# Fitting a nanobody to the loops of a glutaredoxin

A surface made largely of loops poses a chemical problem: exposed backbone groups and charges need polar partners, while the greasy side chains between them need nonpolar cover. The target here, a glutaredoxin family protein from an Actinomycetota bacterium, presents such a surface, edged by helices. All structures and changes in binding described below come from computation, and none has been checked by measurement.

Target sequence: MGTTPPVTVYSLTTCGWSRKAKDYFRQRGIEAFVIEYDTAGPALQQKMSAEMRKEGADGFPFVRIGGRVVKGYDPAAYDRLLRGA

Starting nanobody: QVQLQESGGGLVQAGGSLRLSCAASGNTFDIYQMGWYRQAPGKERELVASITFDGGTLYADSVKGRFTISRDNAKNTVYLQMNSLKPEDTAVYYCAARAGGNGGSFGIFESAYDYWGQGTQVTVSS

The two are predicted to dock like this:
């Protein structure tokens, strides 16, 4: 499959690094599925937090590319996972 | 090392206001994020509000619209303006700080914070 792997970004609307992660994918024409934690309801926030804790993440952005997690804004890691997906 | 000094706690009637301050000292050039946590008797410590160097904020749902976090970077000081206080806000309030070298992220769990103050008691009576 020559398509881009699915990308999900857990983000905060007020976080500069979350904005940079979203910009990274937008600039490359990649349609990321973005969920803004700070505007989500409490039930969704709890689910997001549980997923993040399970992956050892403590903050945003929390990025999933295919089945692999990148904790924080790390464009080198994003590049690597997009190439080898 | 970073030292955090809280002030502004005390006793206040329900509906009242308090302003907490937390001054950071020591090797502070590296601090990206500061926040306020609170712990009521018999409960786990929980996030109240946090703020990054560039002004990004996050609030607990229970305090949205009533509490405002702000930051004076020139003074390395974070503030928590607490309005419309309720007895449920009674807790020890802790200042916390996170160093900037933690992977380019905005931390939301207390494990993300490197430095903690001693806490200041806030008591809201009816």

Numbering is sequential along each chain and follows no antibody scheme. Every substitution is in the binder, and each design is compared with the parent, the best design so far.

At the start, the binder's CDR3 makes backbone hydrogen bonds with target D58, F60 and Y73, and its R98 forms a salt bridge with that D58. CDR2 reaches target T14 and D38, while CDR1 meets target W17.

## CDR3 along the target's 58–61 loop

The first design is S105G, at a serine that only grazes target W17, D58 through P61, and G72. Predicted binding is reduced, and the serine stays. The variant cannot be placed reliably on the target, so there are no contacts to interpret, though glycine may leave the loop too flexible.

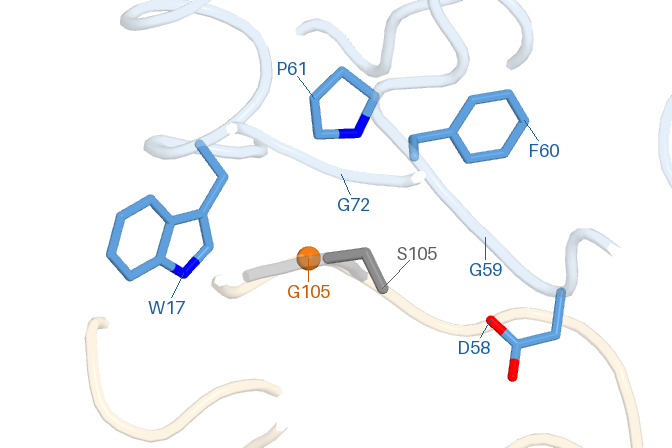
S105G near target W17, D58–P61 and G72, with the old side chain gray, the new one orange and target residues blue. Throughout, dashed lines are the polar contacts of just the one model drawn; the description keeps to bonds found in a majority of the models.

G107T replaces a glycine in light contact with target D58 and G59. Predicted binding is essentially unchanged, and the parent is retained. The threonine hydrogen-bonds to the backbone of target D58, but binder I108 loses its own backbone bond to that residue. Nearby nonpolar contacts also rearrange, and the gains and losses may simply cancel.

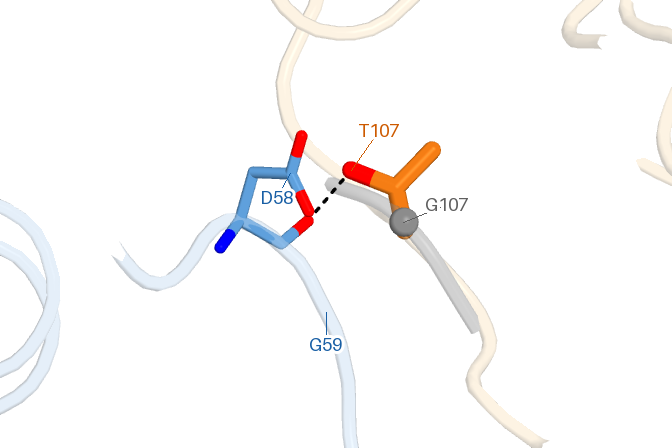
G107T beside target D58 and G59.

S105L returns to the serine that skims target W17, the 58–61 loop and G72. The substitution is predicted to stabilize the complex and is carried forward. Leucine lies against target G59 and F60, while at target D58 a hydrogen bond from binder S111 appears and the R98 salt bridge disappears. A medium-sized hydrophobic side chain probably covers surface that serine leaves open.

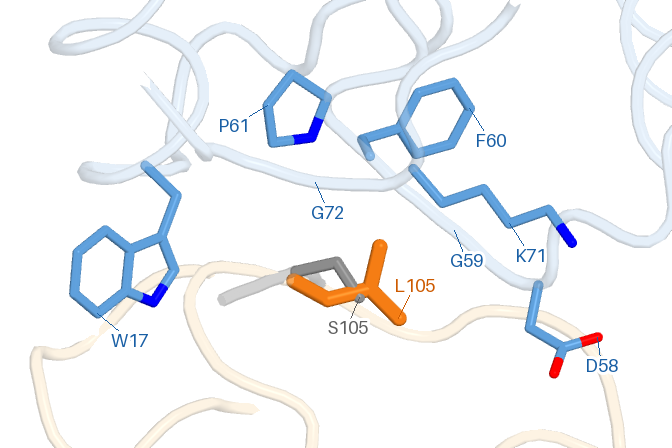
S105L among target W17, D58–P61, K71 and G72.

F106Y adds a hydroxyl to a ring that rests on target L12 and C15, at a residue whose backbone pairs with target F60. Predicted binding is sharply reduced, so phenylalanine stays. Tyrosine makes the same contacts, although binder S111 loses its bond to target D58. The hydroxyl may be costly to bury in these nonpolar surroundings.

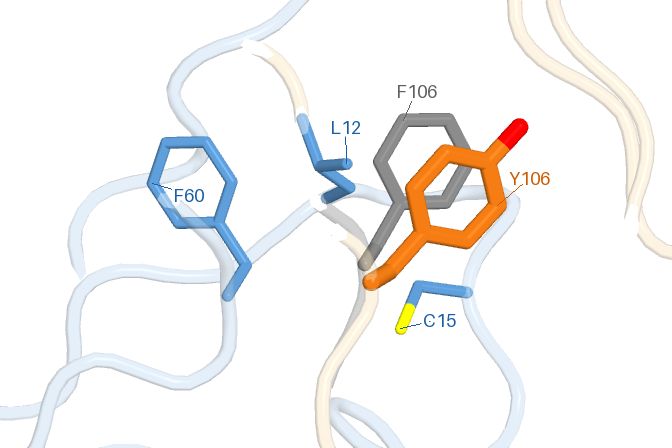
F106Y with target L12, C15 and F60.

With L105Y, an aromatic ring replaces the leucine lying against target G59 and F60. This design is inferior by the score and is set aside. Tyrosine still touches target G59, but leaves F60 and reaches D58 and K71. More bulk is evidently not enough, and the compact leucine seems to fit better.

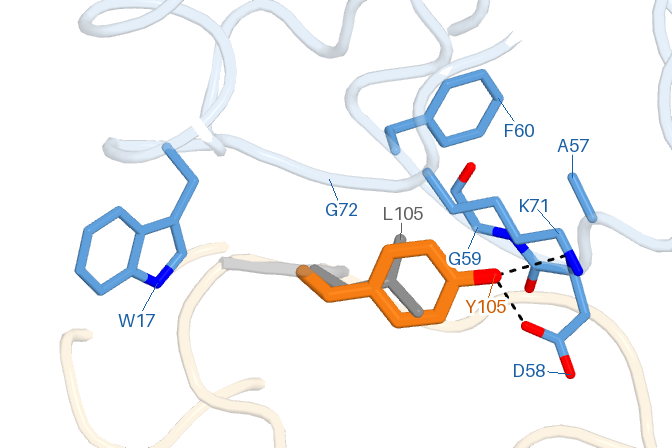
L105Y with target W17, A57–F60, K71 and G72.

## CDR2 and CDR3 around target C15

In CDR2, G56D puts a carboxylate where glycine makes only slight contact with target T14. Predicted binding is improved, and this design becomes the parent. Aspartate sits against target T14 and C15 and hydrogen-bonds to the backbone of G16, although binder Y32 loses its packing with target W17. Target G16 lies at the start of a helix, where free backbone NH groups and the helix dipole generally welcome a negative charge, a likely source of the gain.

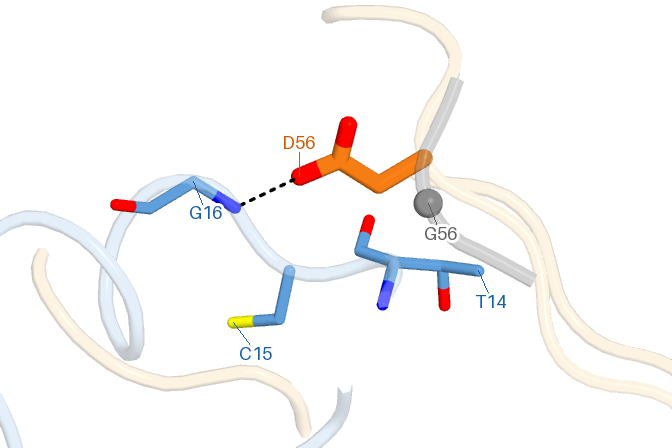
G56D with target T14, C15 and G16.

G103P constrains a CDR3 glycine that has no persistent contact with the target. By the score the two designs are about level, so the glycine is kept. The proline's backbone forms a hydrogen bond with target W17, which apparently adds little overall.

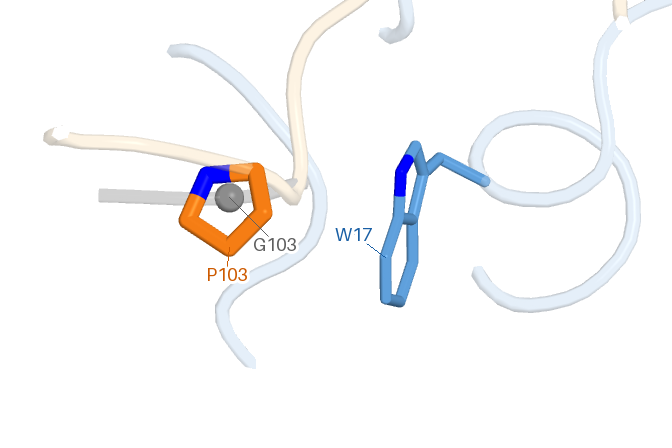
G103P next to target W17.

F106Y is now tested in the parent carrying D56, where the phenylalanine contacts target L12 and pairs with the backbone of F60. It is predicted to destabilize the complex greatly and is rejected. Tyrosine keeps both interactions and adds target C15, while the backbone of binder A112 gains a bond to target D58. The contacts do not explain the drop, but the same result in two parents points to the hydroxyl itself.

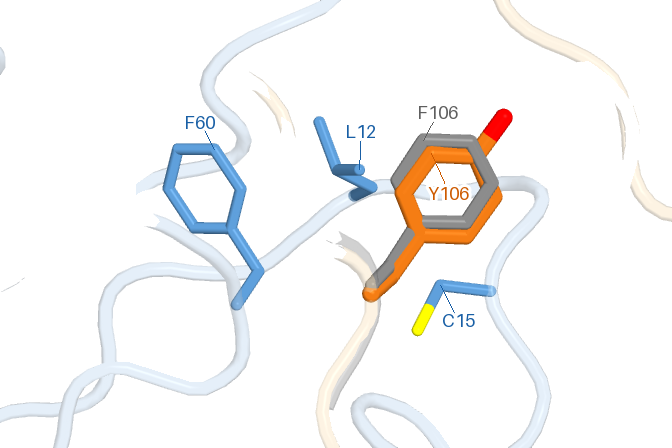
F106Y in the D56 parent, with target L12, C15 and F60.

## The backbone contacts at target D58 and G16

G107S adds a small polar side chain to the glycine brushing target D58 and G59. The design is far inferior by the score, and glycine remains. Serine bonds to the backbone of target D58, but binder F109 and S111 both lose their hydrogen bonds to that residue, and binder L58 loses a contact with target L12. Threonine made the same new bond without a net penalty in an earlier parent, so the cost may depend on the network around D58 that a side chain disturbs.

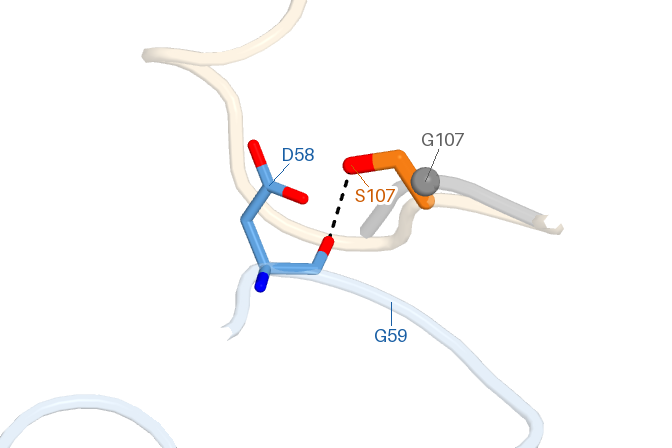
G107S beside target D58 and G59.

D56S exchanges the aspartate that contacts target T14 and C15 and bonds to G16 for a neutral hydroxyl. Predicted binding is greatly reduced, so aspartate is retained. Serine hydrogen-bonds to the backbones of target T14 and G16, and binder L58 picks up target D38, but the packing against T14 and C15 is gone. Neutral hydrogen bonds appear unable to replace the charge and fit of aspartate.

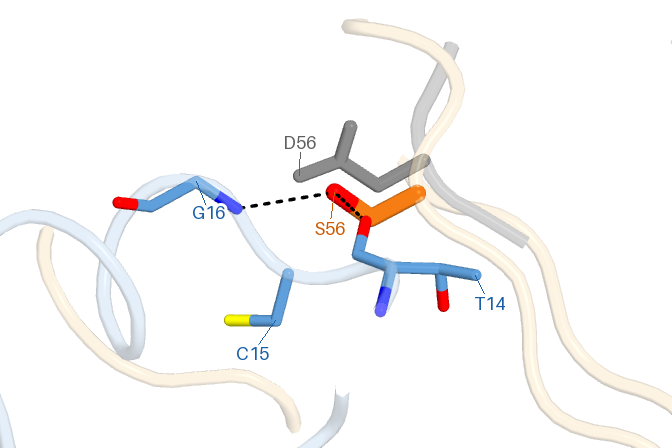
D56S with target T14, C15 and G16.

I108G removes a side chain that nestles against target Y37 and F60, at a residue whose backbone bonds to D58. The predicted destabilization is large, and the parent stands. No trustworthy arrangement of the complex emerges, so any explanation is tentative. Glycine would both uncover the two aromatic rings and loosen the backbone facing target D58.

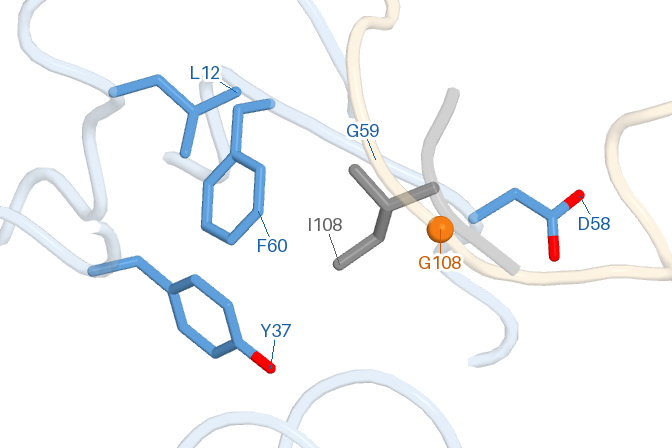
I108G, with the variant laid onto the parent's pose, near target L12, Y37 and D58–F60.

D56V places a branched hydrophobe where aspartate meets target T14, C15 and the G16 backbone. By the score it is far inferior, and it is discarded. Valine touches only target T14, while binder T57 loses its backbone bond to T14 and binder L58 its contact with target L12. A side chain that cannot accept a hydrogen bond is presumably ill suited to the start of this helix.

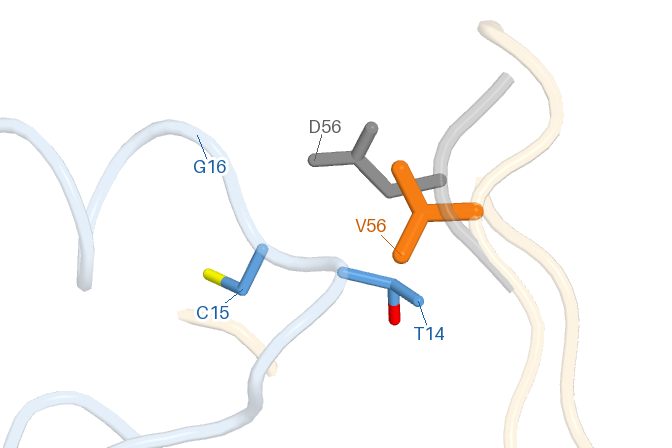
D56V with target T14, C15 and G16.

## The two flanks of CDR3 and the edge of CDR2

G104K gives a long, charged side chain to a glycine whose backbone pairs with that of target Y73. The complex is predicted to be more stable, and this design is the new parent. Lysine preserves the backbone bond and lies against target W17 and Y73, while binder L105 moves from target G59 and F60 to G72. No salt bridge appears, so the benefit probably comes from laying the lysine's hydrocarbon stem along aromatic rings.

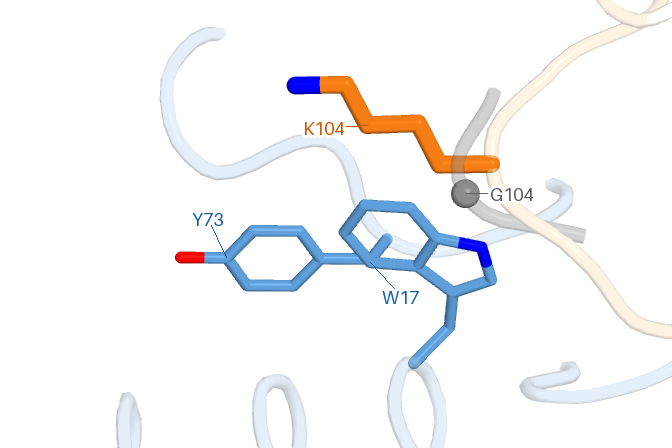
G104K with target W17 and Y73.

G107R introduces a positive charge at the glycine lightly touching target D58 and G59. It is predicted to destabilize the complex severely and is not kept. Arginine does lean on target D58 and form a salt bridge with it, and binder G103 and L105 gain contacts with target W17 and G59, respectively. However, binder F109 and S111 lose their bonds to D58, as they did with serine at 107, and F109 also leaves target M52. The new ion pair seems a poor trade for the existing network.

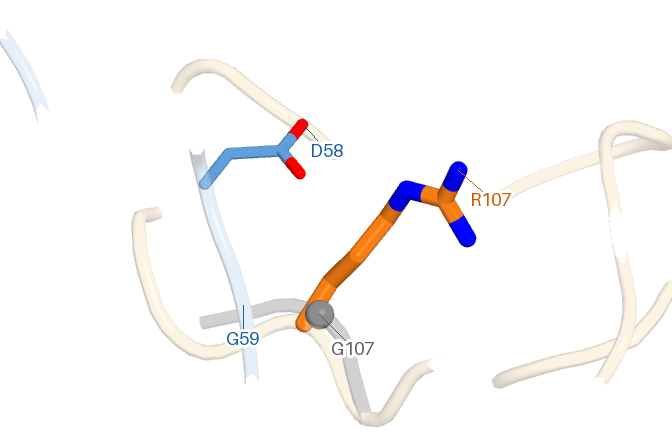
G107R beside target D58 and G59.

T57A trims a CDR2 residue that hydrogen-bonds to target T14 through its backbone. Predicted binding is about the same, and the parent keeps its threonine. Alanine makes the same bond, which suggests that the side chain contributes little here.

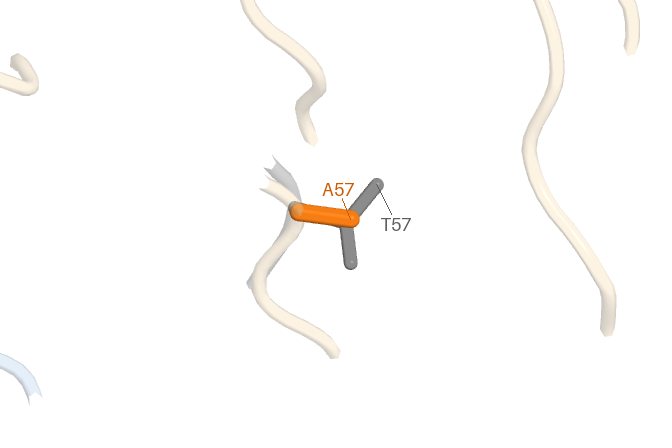
T57A, with no target residue close enough to be drawn.

S111L swaps the serine that hydrogen-bonds to target D58 for a hydrophobe. Predicted binding is much reduced, so serine stays. Leucine finds no lasting contact, and the binder shifts on the target. Binder F109 loses target R53 and its backbone bond to D58, and binder D56 no longer lies against target T14. The small hydroxyl may help hold the whole pose in register, though leucine's bulk could also be responsible.

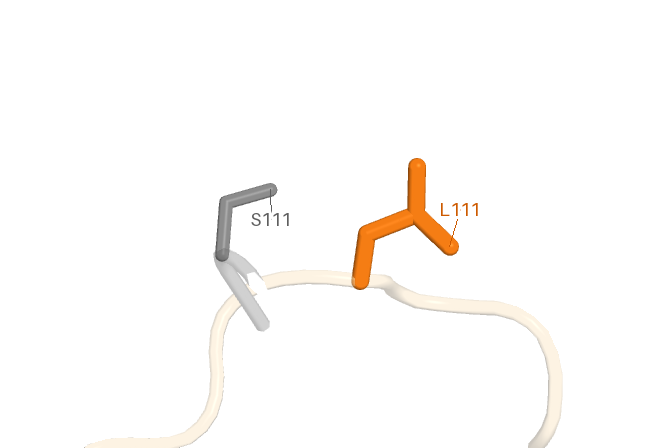
S111L, with the parent laid onto the new pose and no target residue close enough to be drawn.

## The assembled interface

The best design overall is G56D/G104K/S105L. It is far superior to the starting nanobody by the score, and its interface is modelled with confidence.

Final nanobody: QVQLQESGGGLVQAGGSLRLSCAASGNTFDIYQMGWYRQAPGKERELVASITFDGDTLYADSVKGRFTISRDNAKNTVYLQMNSLKPEDTAVYYCAARAGGNGKLFGIFESAYDYWGQGTQVTVSS

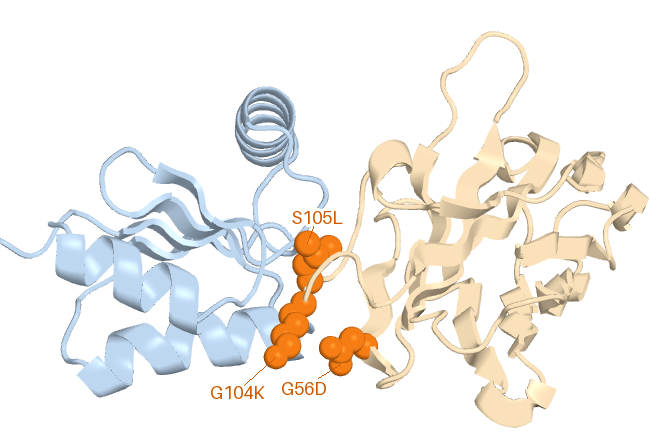
The final complex, with the target pale blue, the binder pale orange and the side chains that differ from the start shown as orange spheres.

The predictions favor a CDR3 that pairs its backbone with target D58, F60 and Y73 and covers the nonpolar surface around them. That means phenylalanine at binder 106 against target L12 and C15, and isoleucine at 108 against target Y37 and F60. Binder 105 suits a medium aliphatic side chain such as leucine, and 104 suits lysine's long stem along target W17 and Y73. Binder F109, never substituted, covers target S49, M52 and R53. The favored polar anchors are aspartate at binder 56, facing the backbone of target G16, and serine at 111, bonded to target D58.

Binder 57 tolerates alanine and 103 tolerates proline, without predicted gain, while 107 is safest as glycine. The predictions argue against tyrosine at 105 or 106, glycine at 105 or 108, serine or valine at 56, and leucine at 111. They also discourage adding a bond to target D58 at the expense of those already there.